# Fitting a nanobody to the strands and loops of an ester cyclase

This site on an Actinomycetes ester cyclase poses a problem of mixed chemistry. Aromatic side chains on its strands lie close to acidic loops and basic residues, and a binder has to cover the greasy surface without stranding those charges away from water. Here a nanobody is mutated trial by trial, each variant being built on and compared with the current lead, the best design so far. All structures and binding effects are computed predictions, not measurements.

Target: MGDPGGPKHGIPAALEFYRQLCKDFRAEKEERTHTYYSEDAVTIENAMTGTVPNSFMGLPGNGRRISFRILHVFEFRDGRISRENVWLDGASIVAQLTAPAQAG

Starting nanobody: QVQLVESGGGLAKPGGSLRLSCVATGTFSAMILAGWYRQAPGKDRELVAEIIIETSPFYADSVKGRFTISRDDAKNAVYLQMSDLKSEDTAVYYCNILFQIRVGGRLRLRKYWGQGTRVTVSS

Structure prediction before any mutation:
Amino acid sequence: MGDPGGPKHGIPAALEFYRQLCKDFRAEKEERTHTYYSEDAVTIENAMTGTVPNSFMGLPGNGRRISFRILHVFEFRDGRISRENVWLDGASIVAQLTAPAQAG
Amino acid sequence: QVQLVESGGGLAKPGGSLRLSCVATGTFSAMILAGWYRQAPGKDRELVAEIIIETSPFYADSVKGRFTISRDDAKNAVYLQMSDLKSEDTAVYYCNILFQIRVGGRLRLRKYWGQGTRVTVSS
Repeated sequence: MGDPGGPKHGIPAALEFYRQLCKDFRAEKEERTHTYYSEDAVTIENAMTGTVPNSFMGLPGNGRRISFRILHVFEFRDGRISRENVWLDGASIVAQLTAPAQAG
Repeated sequence: QVQLVESGGGLAKPGGSLRLSCVATGTFSAMILAGWYRQAPGKDRELVAEIIIETSPFYADSVKGRFTISRDDAKNAVYLQMSDLKSEDTAVYYCNILFQIRVGGRLRLRKYWGQGTRVTVSS
């Protein structure tokens, strides 16, 4: 599994978001599920599956495997990314990380 | 006013390599998003690899580690280096590029497809 998608160069908040995500979440599978085009923006939805070895969003992971959607909206000016917004399916992540563990 | 010309397809043996090229001609400000799709007989077209300007590439799981997408903005070209080819890679491969084009003083996104180039992998 390589690095998650997103800009290598661009909006500082987005770069910090990706840094923290890569630290907290060990991605195993990334599926490009939707791409939407508008006159001046591209919206991309990926389905992510992987593990949380330590913590994610302040919640203990304990190696749990979770799946969630991530949404990217890119805007462009002069052939460069001018704005990037990223959203996670936070309610689903919290539900999965706080669900009771089942004894084998 | 933009045209995409694909080349590099053909016959390969399993384990072999091919390099697909997609060259854009016409008037545009930038190539924003470039991708390769493929369609095998009787199947839906599927995304193989995609690169958004200023980002790292995305690959379908079935080709990760074997295929590499790249772009050369000076040549207005997008490439797909295919290595360790398998029979399941047999398909028509299509280039798809989203351009930023100036229309009446504003920049707009416009999507174009190439005509396709056939790749056949057989022993």

Numbering is sequential along each chain, not an antibody scheme. Residues belong to the nanobody unless labelled as the target's.

## CDR2 and the CDR3 contact with an acidic loop

Trial 1 is S56F/R108P. In CDR2, S56 rests on target K8, while R108 in CDR3 forms a salt bridge with target E39. Predicted binding is weaker. F56 reaches target Y18 and F74, but P108 only grazes target E39, and R110 loses its own bridge there. R106 gains one, which may not be enough to compensate.

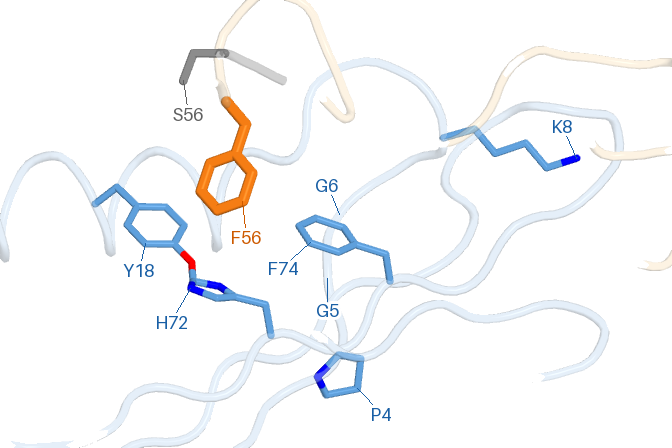
S56F near target K8, Y18 and F74, with the old side chain gray, the new one orange and target residues blue. In every panel, a dashed line is a polar contact in that particular model; the description keeps to bonds found in a majority of the models.

Trial 2, L107R/L109G, changes two CDR3 leucines. L107 hardly meets the target, whereas L109 packs against target E39, D40, A41 and F76 and shares a backbone hydrogen bond with that glutamate. The pair is predicted to weaken binding. R107 bridges to target D40 but sits near the like charge of target R77. G109 gives up both packing and hydrogen bond, a likely cost.

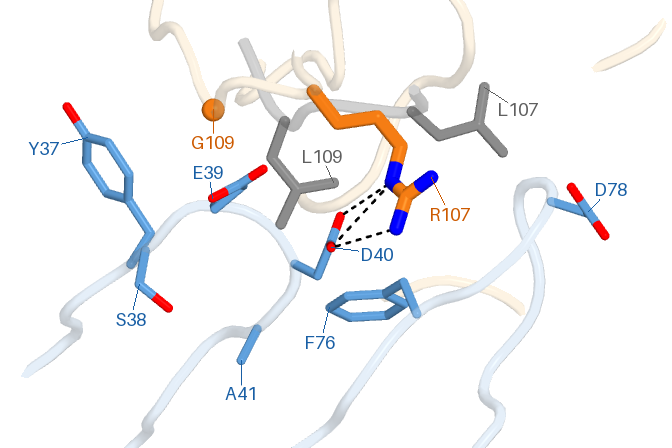
L107R/L109G beside target E39, D40, F76 and D78.

In trial 3, F58I/L109M replaces the same L109 along with F58, which lies against target E30 and R32. By the model, this variant is less likely to bind. I58 keeps both partners, but M109 loses the backbone bond and contact with target A41 and F76. Shape may matter here as well as hydrophobicity.

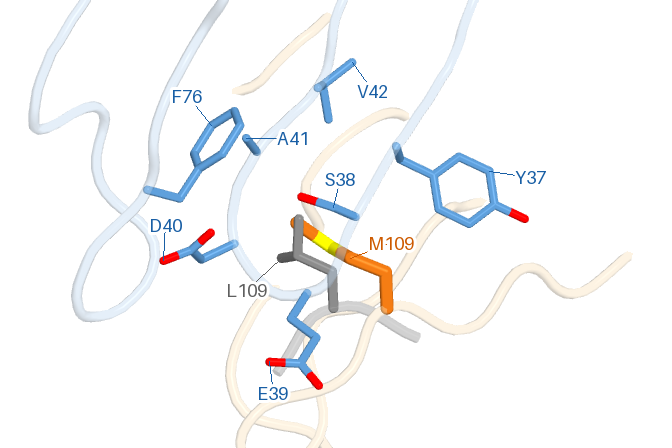
L109M with target Y37, E39, D40 and F76.

## Around the aromatic patch

Trial 4 tests I53Y/F58S in CDR2, where I53 touches target F76 and F58 covers target E30 and R32. Predicted binding is far weaker, and no reliable binding arrangement emerges. Tyrosine could crowd the patch or serine could leave a gap, but there are no contacts to confirm either.

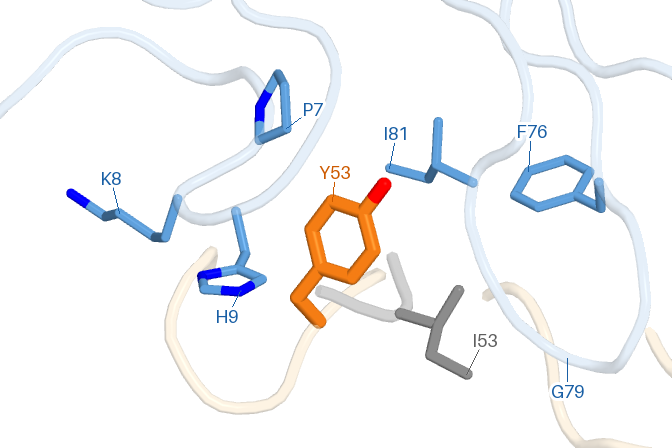
I53Y, overlaid on the earlier pose, near target F76, G79 and I81.

Trial 5 makes E54V/K111L. E54 forms a salt bridge with target R80 and hydrogen bonds with the backbone of target K8 and I81, while K111 leans on target Y37. The mutations are predicted to weaken binding. L111 keeps its partner, and V54 settles against target I11 and I81, probably a poor trade for the polar bonds.

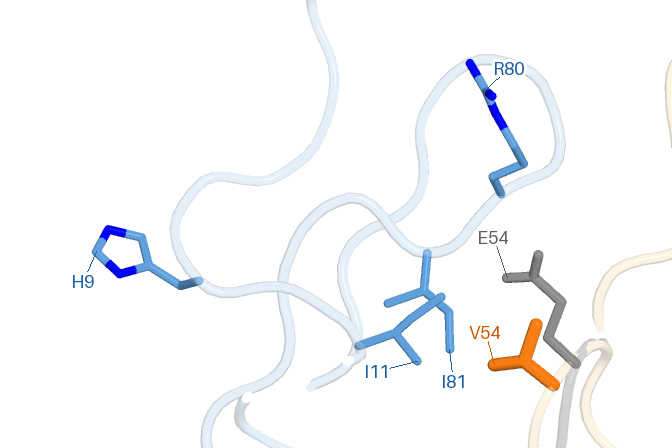
E54V among target I11, R80 and I81.

Trial 6 introduces I52H/S56G. I52 nestles against target I44, F74 and F76, and S56 meets target K8. The model finds binding much less likely and cannot place the nanobody with confidence. Polar histidine may suit the greasy patch badly, and glycine may loosen CDR2.

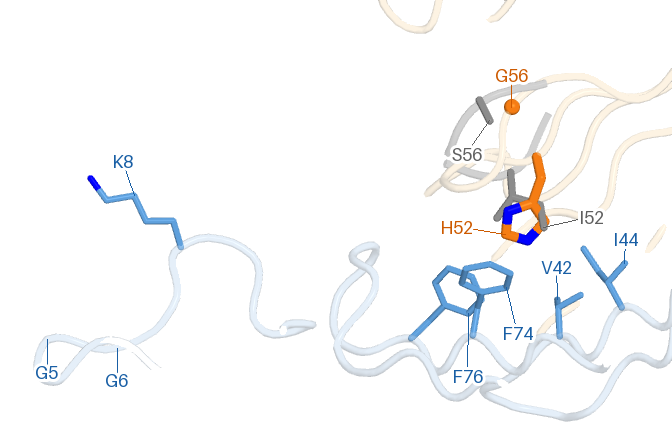
I52H/S56G with target K8, I44, F74 and F76.

Trial 7, I32Y/K111Y, alters CDR1's contact with target F76 and G79, and CDR3's lysine on target Y37. Predicted binding is much weaker, with no dependable pose. The added rings may be too bulky, though neither is tested alone.

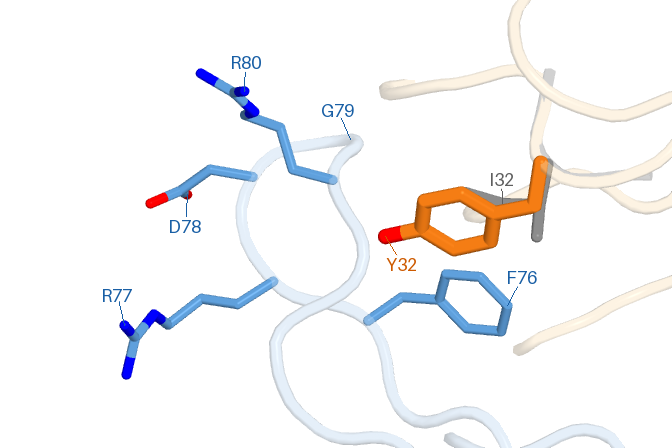
I32Y, placed on the earlier pose, beside target F76 and G79.

Trial 8 is F58M/L98F. F58 spans target E30 and R32, and L98 in CDR3 touches target Y37. This is predicted to weaken binding greatly, leaving the complex uncertain. Losing a flat ring at one position or squeezing one in at the other could be responsible.

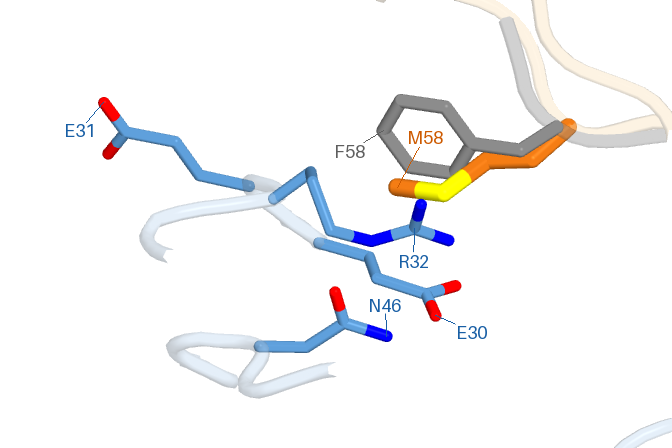
F58M next to target E30, E31 and R32.

In trial 9, I52N/F58R changes the isoleucine on target F74 and F76 and the ring on target R32. By the model, binding is far less likely, and the pose is unresolved. Plausibly, asparagine covers the aromatics poorly, while arginine brings positive charge too near target R32.

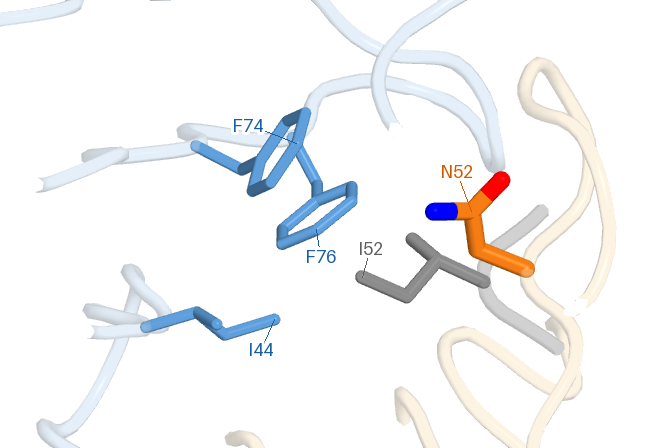
I52N, superimposed on the earlier pose, with target I44, F74 and F76.

Trial 10, I52L/L107Q, revisits that isoleucine and the leucine that only brushes target E39 and D78. Predicted binding is stronger, and both mutations enter the current lead. L52 stays on target F74 and F76, Q107 hydrogen bonds to the side chain and backbone of target D78, and A30 now meets target G79. The likely benefit is added polar bonding with the aromatics still covered.

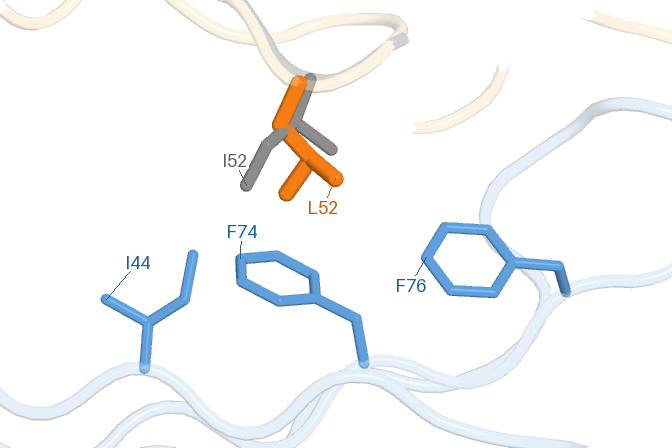
I52L against target I44, F74 and F76.

## The rim of the patch

Trial 11 applies S29I/T55R. In the current lead, S29 in CDR1 has no steady partner and T55 in CDR2 just skims target F74 and I81. The pair is predicted to strengthen binding, and both are carried forward. I29 rests against target D78, while R55 lies along target I81 and forms a salt bridge with target E84. Longer side chains seem to extend the interface from underused positions.

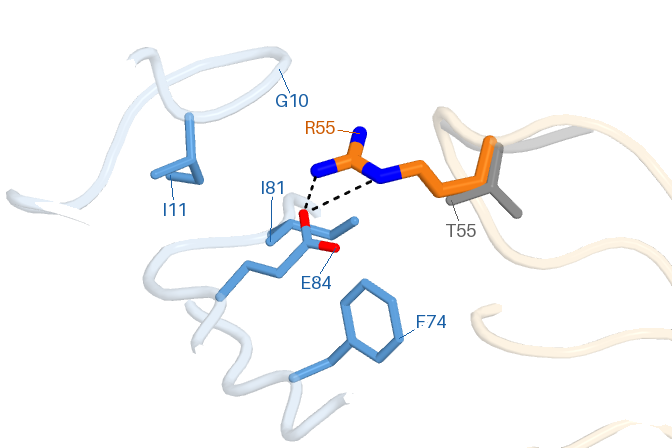
T55R near target F74, I81 and E84.

Trial 12 is E54D/L109F. E54 now touches target R80 and bonds to the backbone of target I81, and L109 still sits between target E39 and F76. Predicted binding is far weaker. F109 touches more of the target, including Y37 and V42, but both positions lose their hydrogen bonds. R55 also loses target I81 and E84, and L52 loses target F76, suggesting that the wider fit has shifted.

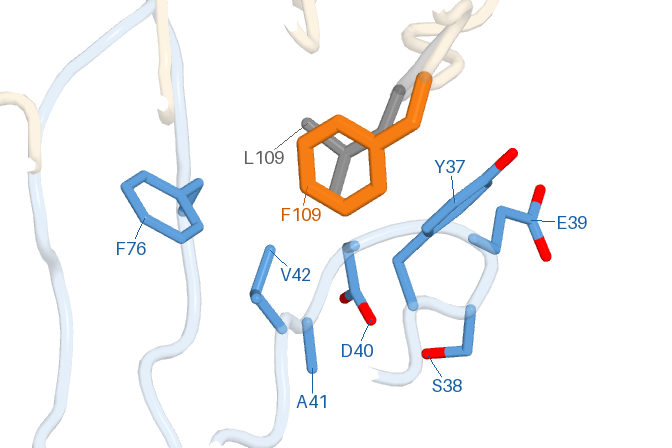
L109F among target Y37, E39, V42 and F76.

## Polar contacts flanking the aromatics

Trial 13 tests E50W/Q100M. In CDR2, E50 forms a salt bridge with target R32, and in CDR3, Q100 hydrogen bonds to the backbone of target F76 and G79. The model makes binding much less likely and offers no trustworthy pose. Neither replacement can reproduce the original polar interaction, which may explain the drop.

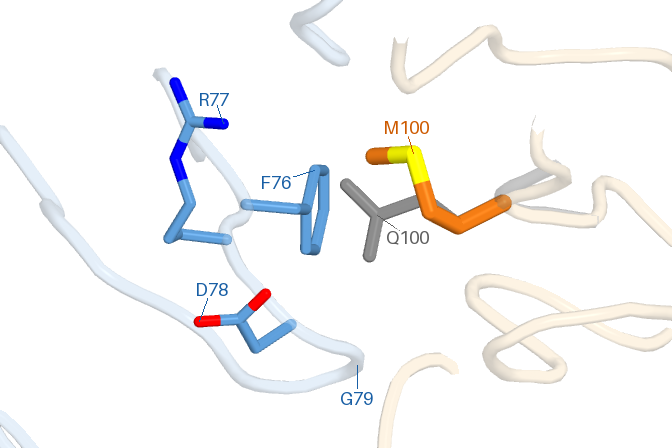
Q100M, overlaid on the earlier pose, by target F76 and G79.

Trial 14, E50W/Q100D, changes the same partners of target R32, F76 and G79. Predicted binding is again far weaker, with no settled arrangement. Aspartate cannot donate hydrogen bonds as glutamine does, but the shared E50W could account for both results.

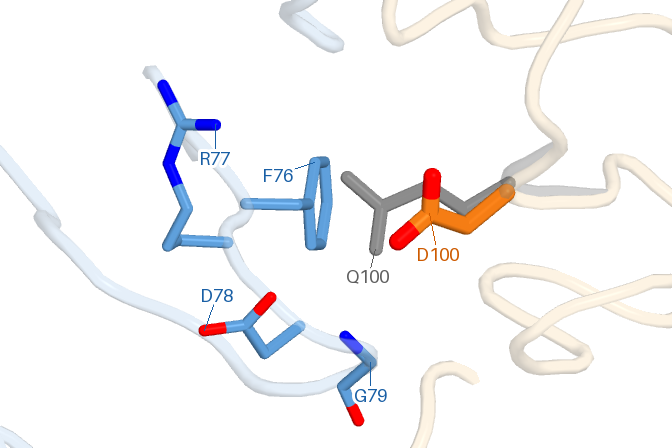
Q100D, set on the earlier pose, near target F76, D78 and G79.

In trial 15, E50N/L52F replaces the glutamate paired with target R32 and the leucine on target F74 and F76. It is predicted to weaken binding sharply. N50 hydrogen bonds to target R32, and F52 adds target V42 and I44. These gains apparently fail to offset the salt bridges lost at position 50 and between R110 and target E39.

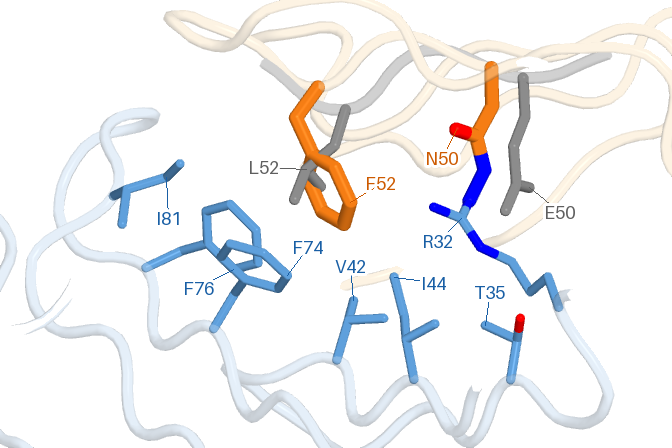
E50N/L52F with target R32, V42, I44, F74 and F76.

Trial 16, L52S/L109I, changes two leucines that both touch target F76. Binding is far less likely by the model, and the nanobody's placement is uncertain. Serine may leave the aromatics exposed, and isoleucine's branching may disturb the backbone bond to target E39.

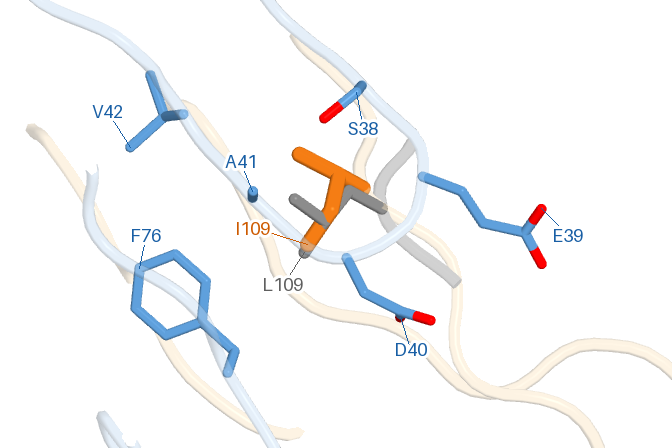
L109I beside target E39, A41 and F76.

## The whole interface

The best design comes from trial 11 and carries S29I/I52L/T55R/L107Q. Its predicted binding is far stronger than the starting nanobody's, and its interface is modelled with confidence.

Final nanobody: QVQLVESGGGLAKPGGSLRLSCVATGTFIAMILAGWYRQAPGKDRELVAEILIERSPFYADSVKGRFTISRDDAKNAVYLQMSDLKSEDTAVYYCNILFQIRVGGRQRLRKYWGQGTRVTVSS

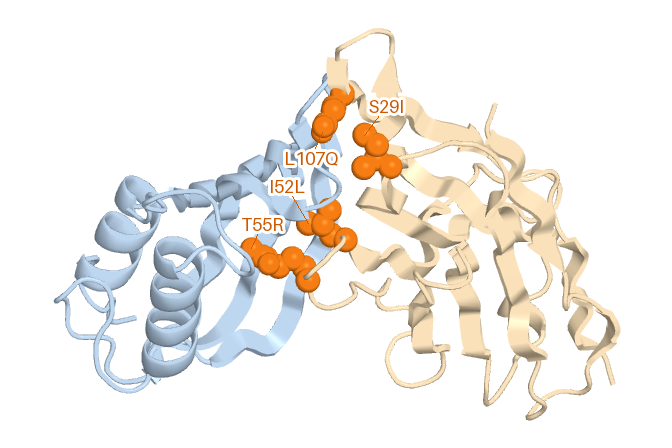
The final complex, with the target pale blue, the nanobody pale orange and side chains that differ from the start as orange spheres.

The predictions favor medium-sized aliphatic side chains around target F74 and F76: I32, I53, L109, and leucine or isoleucine at 52. L109 also holds a backbone bond to target E39. Nearby, F58 lays its ring over target E30 to R32, and L98 and K111 cover target Y37.

Around this core, they favor matched charges, with E50 facing target R32, R55 facing target E84, and R108 and R110 facing target E39. E54, Q100 and Q107 supply hydrogen bonds to the target's backbone, and I29 adds packing at the edge.

Because mutations come in pairs, individual preferences remain inferences. Still, the predictions argue against polar residues at 52, extra aromatic bulk in the core, replacing F58 or L109, and trading salt bridges or hydrogen bonds for more packing. They favor keeping the core's chemistry and building outward from positions that make little contact.